# Reshaping a minibinder for phosphinothricin acetyltransferase

The target is bacterial phosphinothricin acetyltransferase: MFTRLARREDAGHIACIYNQVIEERSATFETEHRSLESILDWMEKAMPVVVVEADQAIAGFSACFPYRPRPCYQGVAEFCIYVQKEWRRQGAGTLALERLLTEAEQAGMWKMVARVFPENIAGLRLLERLGFRVVGTYQRHARLDDEWRDVHILEYLLSNARNGLTRPE

The starting binder is: NRKADMELALRDIQYILDQLEKGRMSKKEMKDAKKYLKRKAKEFGLEGLLSGGSSSSSSEVSAELAENFAKLMNKLKENLEKAAQ

Structure prediction before any mutation:
């Protein structure tokens, strides 16, 4: 397995993985499948998009999103890491996150923020192993299929924040 | 388009070369990187740049792989510079 930047030709595989995660109710409040067209549009607007390739198949992907629209937050990114079911627990998530952190830093981001369901033990372990800090938990943050869900908030400071903060103007 | 494909490949090649030079790649990851290198060299018609020597140790394999990535990186940079003129 190795990481590379996503290409438009990856959209079908990315959609398949994204929709698998939506069906599992495991990592997102989204409940409806995304079309191929929706994924293509999303990929055009996403900052770094990284895929994990295994034997010329796509084992997983990671992507950054803007945290909030105000200019003072433009160096803060949210992100997702989604691994295809049959490739899980084989290191694809680690590769995807490590590459995404590098790409986010090169893009000028200074902080990564994660929202994680407490039930996603594998996701939490991955983030903590790679140096994310648990900030806290929002209780009953939103509903998924009419059930309240708690959300853990995690953060990671990139080198731009650690070595000398450049404030956006 | 072909310019955009070269730019994406160049970013991936730079990342892989950095990981190789920092000693952050396992033997399995190096095998996958070698397959990627051959595929990208073929995609851009640059197979002739790659050295195919026999190696007797993992340090020789890693160094040969890094040299081939550096050759491809430099040639892609050169081609992108020509395309910008």

All structures and outcomes here are computed predictions, and none comes from a measurement.

## The target's N-terminal stretch and the helices facing it

The first design changes the binder by L8S/E29S. L8, in helix 1, rests against target L5 and R7, while E29, in helix 2, only grazes target M1 and L95. The binder's predicted grip is thereby greatly tightened, and this becomes the running best. S8 just brushes target L5, and S29 hydrogen-bonds to the backbone of target M1. That bond may anchor helix 2, though either change could be responsible.

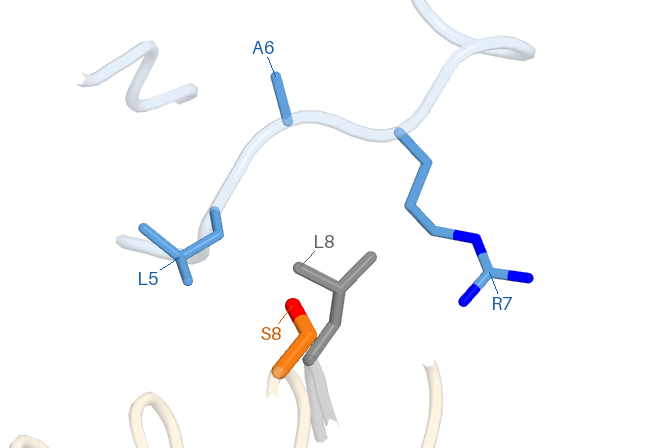
L8S beside target L5, A6 and R7, with the old side chain gray, the new one orange and target residues blue. These views use one predicted model apiece and draw its polar contacts as dashes; the description keeps to bonds found in a majority of the models.

I13A/M73A trims side chains in helices 1 and 3, neither in steady contact with the target. The variant is predicted to gain affinity, and both changes are carried forward. The alanines make no lasting contact either, but binder S8 now settles against target L5. The helices may sit together a little differently.

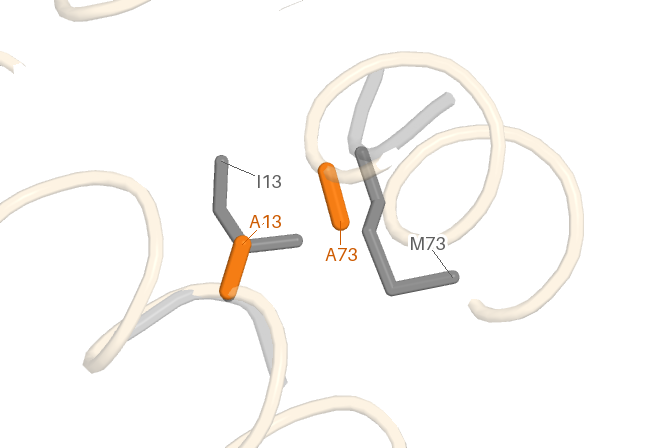
I13A/M73A, with no target residue near enough to draw.

I16K/E43F replaces helix 1's I16, which lies against target F2, and helix 2's E43, which forms a salt bridge with target R7. Should these changes be made, recognition is expected to deteriorate sharply, so the running best stands. The variant cannot be placed reliably on the target. Putting a charge beside an aromatic ring and removing a salt bridge could each be costly.

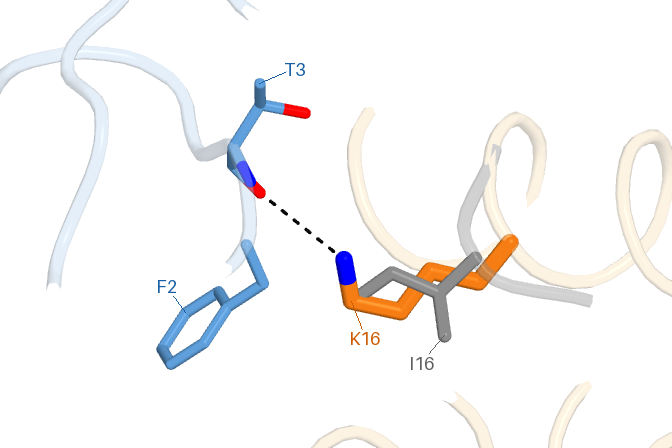
I16K beside target F2 and T3.

R11A/D32E also spans both helices. Binder R11 touches target L5 and pairs with target E103; binder D32 hydrogen-bonds to the target's M1 backbone, touches its F2 and lies near its like-charged D55. As I read the prediction, this is a loss for binding, and it is dropped. A11 only skims the target, while E32 keeps the old contacts and adds target A54 and a hydrogen bond to the target's D55 backbone. Losing the arginine's contacts probably outweighs those additions.

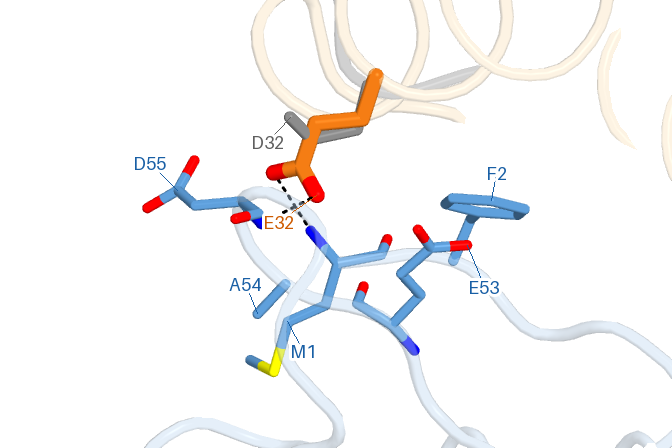
D32E among target M1, F2, E53, A54 and D55.

## Around target R4, R7 and R99

R39K/K40E alters neighbors in helix 2. R39 forms a salt bridge with target E53 while close to target R4, and K40 sits near the positive charge of target R7. The modelled grip is thereby greatly loosened, and neither change is kept. No dependable binding arrangement emerges, although a glutamate near target R7 looks attractive on paper. Lysine may be a poor substitute for arginine's broad hydrogen-bonding head, but the two effects cannot be separated.

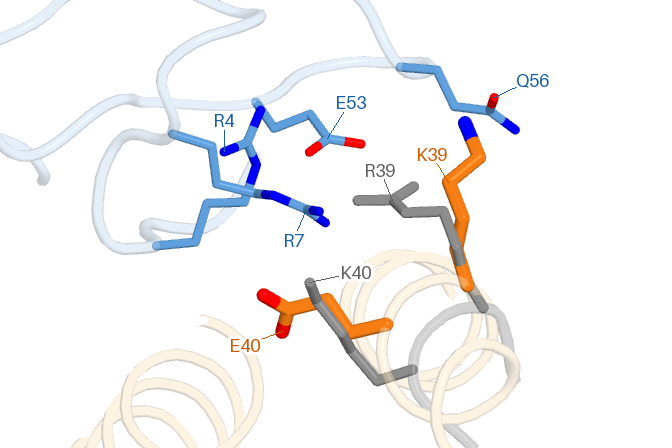
R39K/K40E laid onto the earlier design's pose, with target R4, R7, E53 and Q56.

Y15V/E43R exchanges a helix 1 tyrosine lying across target R99 and T102, and the glutamate paired with target R7. The variant is predicted to lose much affinity and is set aside. V15 reaches only target R99, and R43 finds no steady partner. Binder S8 and R11 slip off target L5 and binder D32 off target F2, while binder K28 and A33 meet target D55 and F2, respectively. The smaller side chain and reversed charge seem to shift the whole interface.

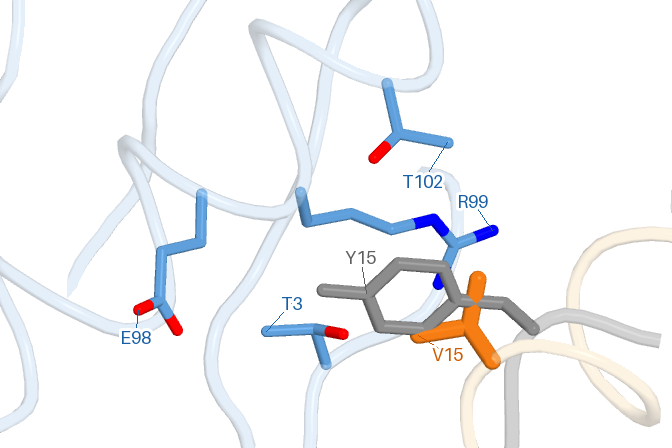
Y15V near target T3, E98, R99 and T102.

S8V/I16L changes the helix 1 residues touching target L5 and F2, respectively. With this pair in place, predicted recognition continues about unaltered, and the running best stays. V8 and L16 keep the same partners, suggesting that both spots accept modest differences in shape.

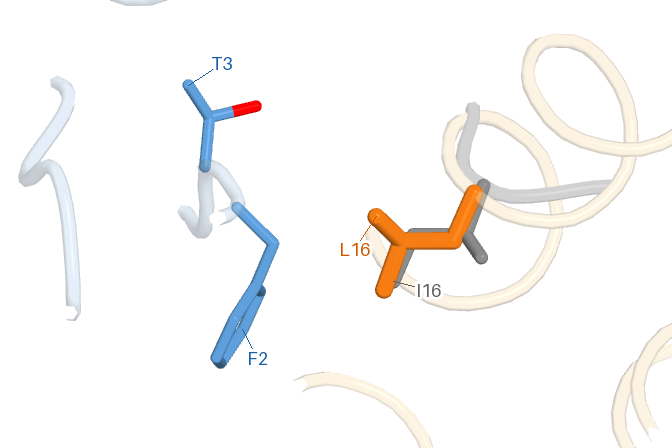
I16L beside target F2 and T3.

R11Q/R39M neutralizes two binder arginines: R11, which meets target L5 and E103, and R39, which pairs with target E53. To my eye, the computed result is a large loss for binding, and the design is discarded. Its position on the target becomes uncertain. Neither replacement can form a salt bridge, which probably costs more than is saved by easing repulsion from target R4.

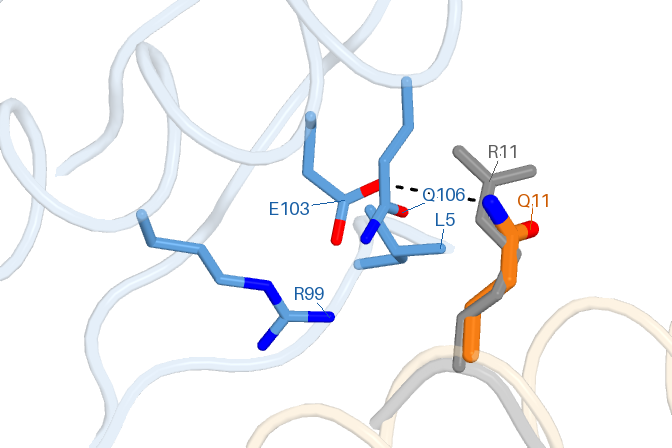
R11Q near target L5, R99, E103 and Q106.

The binder is next altered by S8T/K40Q, where S8 touches target L5 and K40 lies near target R7. Its predicted grip stays much as it was, and the changes are not adopted. T8 touches both target residues, Q40 hydrogen-bonds to target R7, and binder D5 also leans on that arginine. Extra contacts evidently need not improve a design.

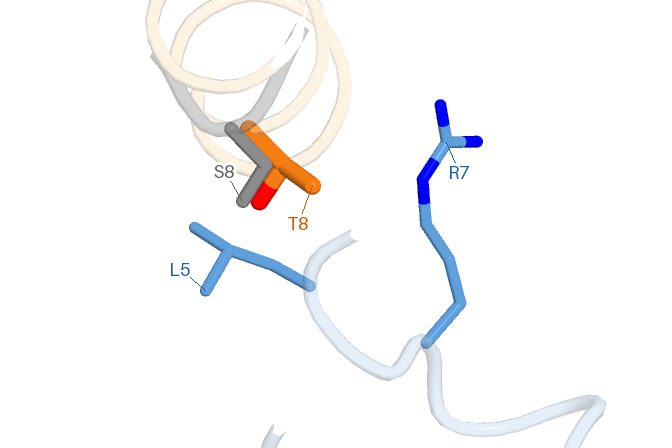
S8T beside target L5 and R7.

## The target strand from F2 to L5

D12W/I16T changes the middle of helix 1. D12 lies against target R4, hydrogen-bonds to the backbone of target L5 and forms a salt bridge with target R99; I16 touches target F2. The variant is expected to lose a great deal of affinity and is not kept. It has no convincing bound position. Bulky tryptophan cannot reproduce aspartate's polar interactions, and threonine offers less nonpolar surface, so both may contribute.

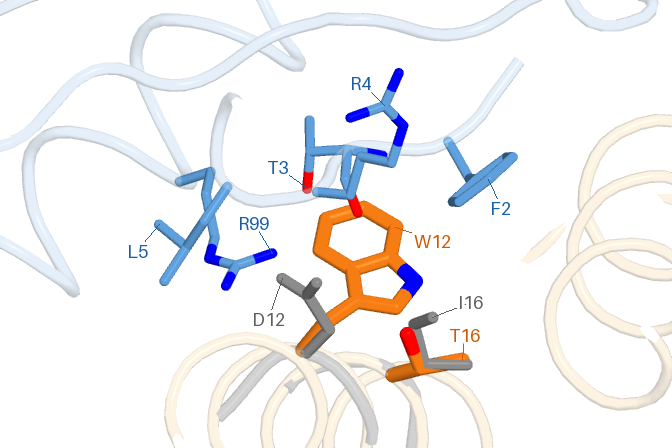
D12W/I16T laid onto the earlier design's pose, with target F2, T3, R4, L5 and R99.

D12V/S29A replaces the same aspartate, along with the serine bonded to the backbone of target M1. Should both be replaced, modelled recognition will deteriorate severely, leaving the running best in place. Again the binder cannot be positioned with confidence. Valine is much smaller than tryptophan, so the missing carboxylate is a plausible common cause, though the lost serine hydroxyl may matter too.

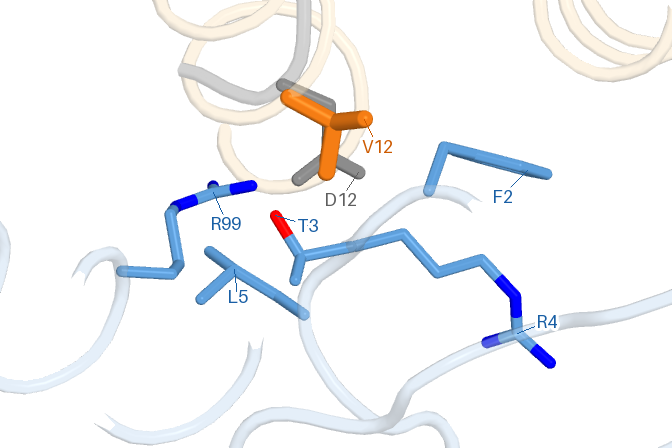
D12V laid onto the earlier design's pose, with target F2, T3, R4, L5 and R99.

In helix 2, Y36L/E43K swaps a tyrosine covering target F2 and R4, and the glutamate paired with target R7. The way I see it, this is a large predicted loss for binding, and it goes no further. L36 retains both partners, whereas K43 holds none. That points toward the charge reversal, without showing that leucine is as good as tyrosine.

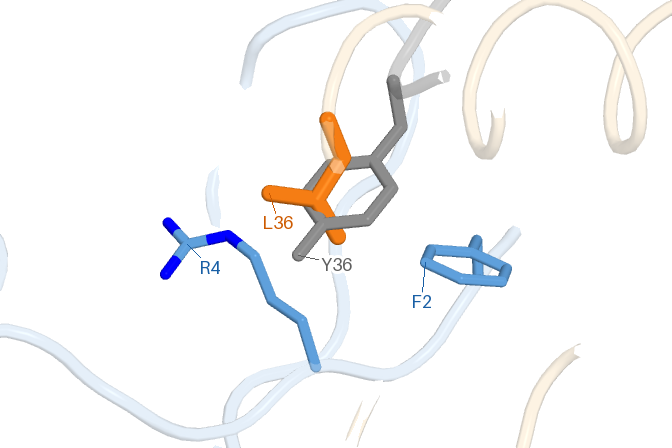
Y36L beside target F2 and R4.

## The rim of the interface and beyond

K28R/K40V changes two helix 2 lysines. K28 has no steady target contact, and K40 is close to the like charge of target R7. The computed grip is thereby tightened, and this becomes the running best. Neither new residue holds the target steadily, but binder D5 comes to rest on target R7. Relief of repulsion may help, yet the K40Q design also removed that charge and gained the D5 contact without benefit. The contacts leave the difference unexplained.

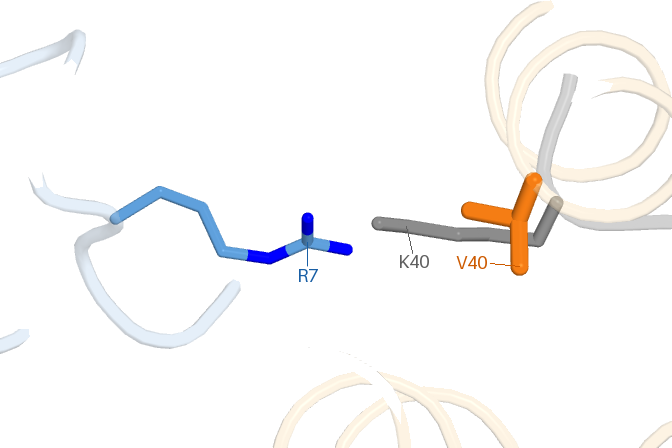
K40V beside target R7.

K34L/A84L places leucines in helices 2 and 3, at positions with no regular target partner. The variant is predicted to lose affinity relative to the new running best and is dropped. Neither leucine engages the target, so the contacts offer no explanation.

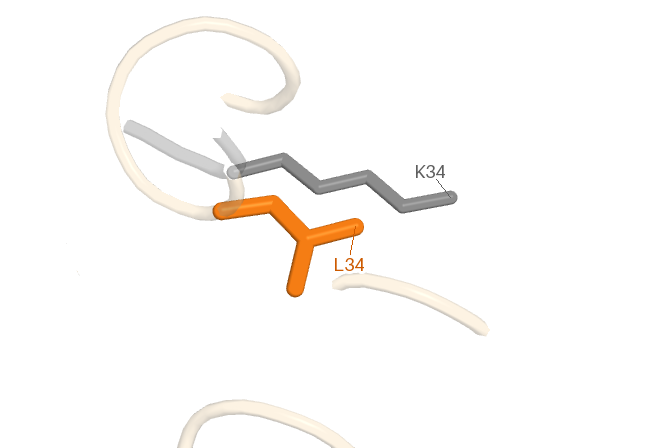
K34L, with no target residue near enough to draw.

E7Q/L72K changes residues in helices 1 and 3 that also lack lasting target contacts. If it is made, recognition is expected to deteriorate, so the running best remains. Q7 and K72 likewise stay off the target. Replacing a leucine with a charged residue might disturb the binder's own packing.

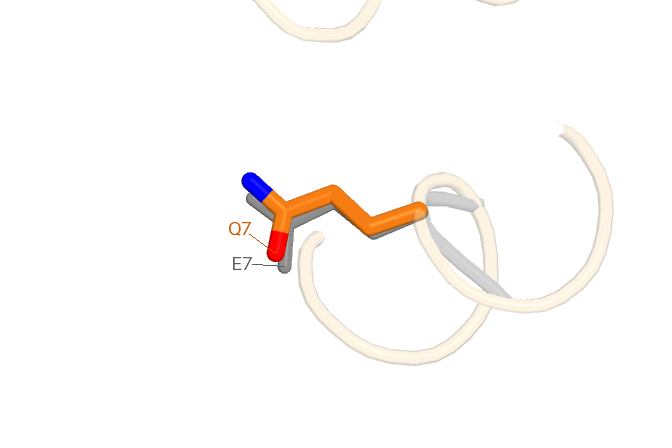
E7Q, with no target residue within drawing range.

R11P/E43D replaces the arginine that meets target L5 and E103, and shortens the acid paired with target R7. I read the prediction as a heavy loss for binding, and the design is set aside. No reliable bound arrangement is found. Proline removes a salt bridge and probably distorts helix 1, while aspartate may fall short of target R7.

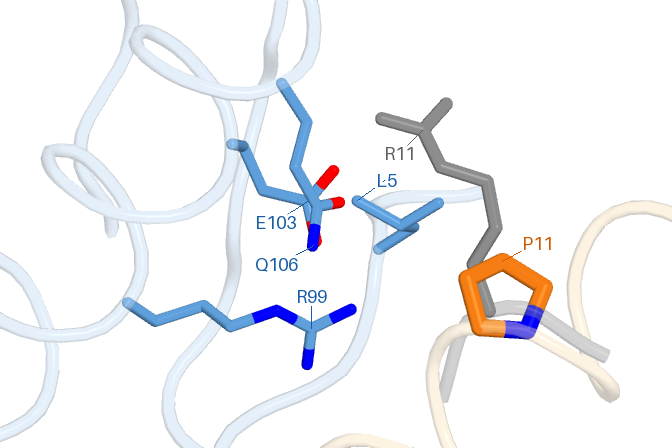
R11P near target L5, R99, E103 and Q106.

N1S/A84L alters the binder's opening loop and the end of helix 3, neither of which holds the target. The modelled grip is kept roughly as it was, and the running best stands. The new residues gain no partners. Binder R28 forms a salt bridge with target D55, with no evident benefit.

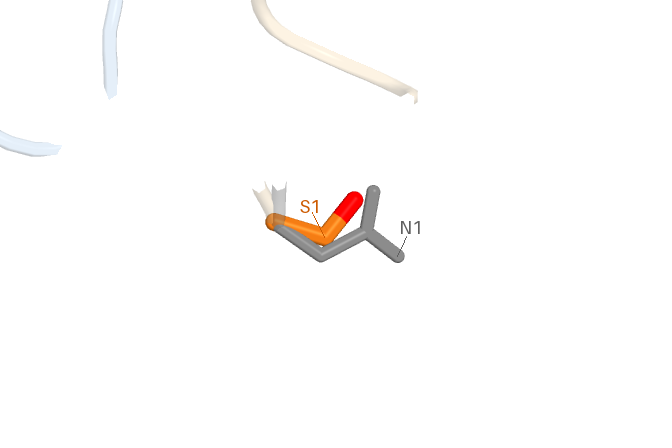
N1S, with no target residue near enough to draw.

E7Q/A84L combines two earlier changes at binder positions without steady target contact. The variant is predicted to keep about the affinity of the running best and is not adopted. Neither new residue engages the target. Since this pair is tolerated, K34L and L72K are the likelier causes of the losses in their respective designs.

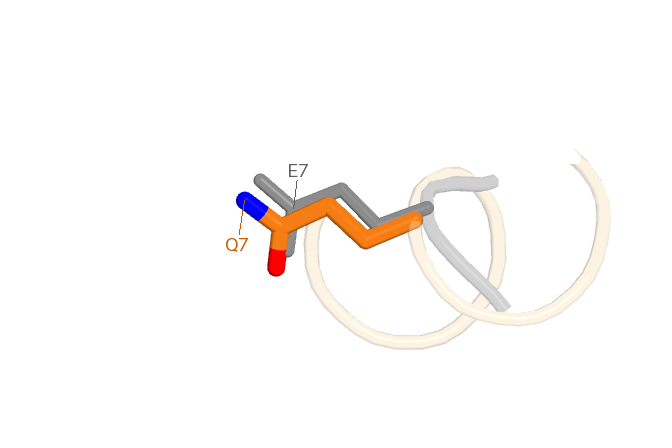
E7Q, with no target residue close enough to show.

## The interface as a whole

The best design overall carries L8S/I13A/K28R/E29S/K40V/M73A. It is predicted to bind far better than the starting binder, and its interface is modelled with confidence.

Its sequence is: NRKADMESALRDAQYILDQLEKGRMSKRSMKDAKKYLKRVAKEFGLEGLLSGGSSSSSSEVSAELAENFAKLANKLKENLEKAAQ

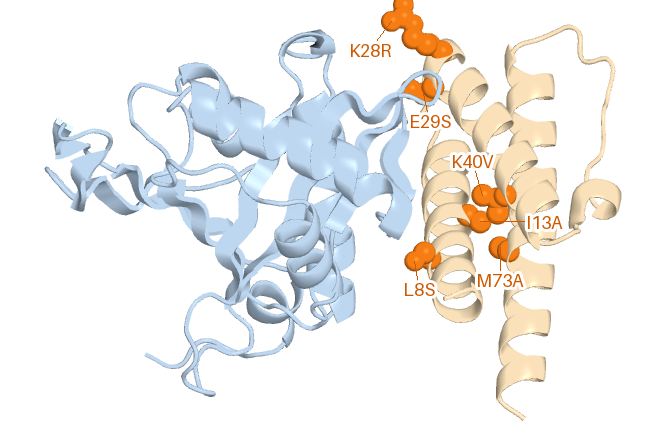
The final complex, with the target pale blue, the binder pale orange and side chains that differ from the start as orange spheres.

The predictions favor a binder whose first two helices match the target's charges one by one. That means aspartate at binder position 12 for target R99 and the target's L5 backbone, arginines at 11 and 39 for target E103 and E53, and glutamate at 43 for target R7. Every design that replaces one of these fares worse, although each also carries a second change. In the best design, binder D5 adds another salt bridge to target R7.

Around those charges, the predictions favor a nonpolar side chain at binder position 16, isoleucine or leucine, against target F2. They also favor keeping binder Y15 over target R99 and T102, and binder Y36 over target F2 and R4. Binder S29 and D32 supply hydrogen bonds to the target's M1 backbone. Position 8 accepts serine, threonine or valine beside target L5, and position 40 does well with an uncharged residue.

The changes to avoid, on these predictions, are a positive charge at binder position 43, a nonpolar residue at 12, a polar or charged one at 16, and the loss of either arginine at 11 or 39. Positions off the interface deserve care too: the favored binder has alanines at 13 and 73 and keeps K34 and L72.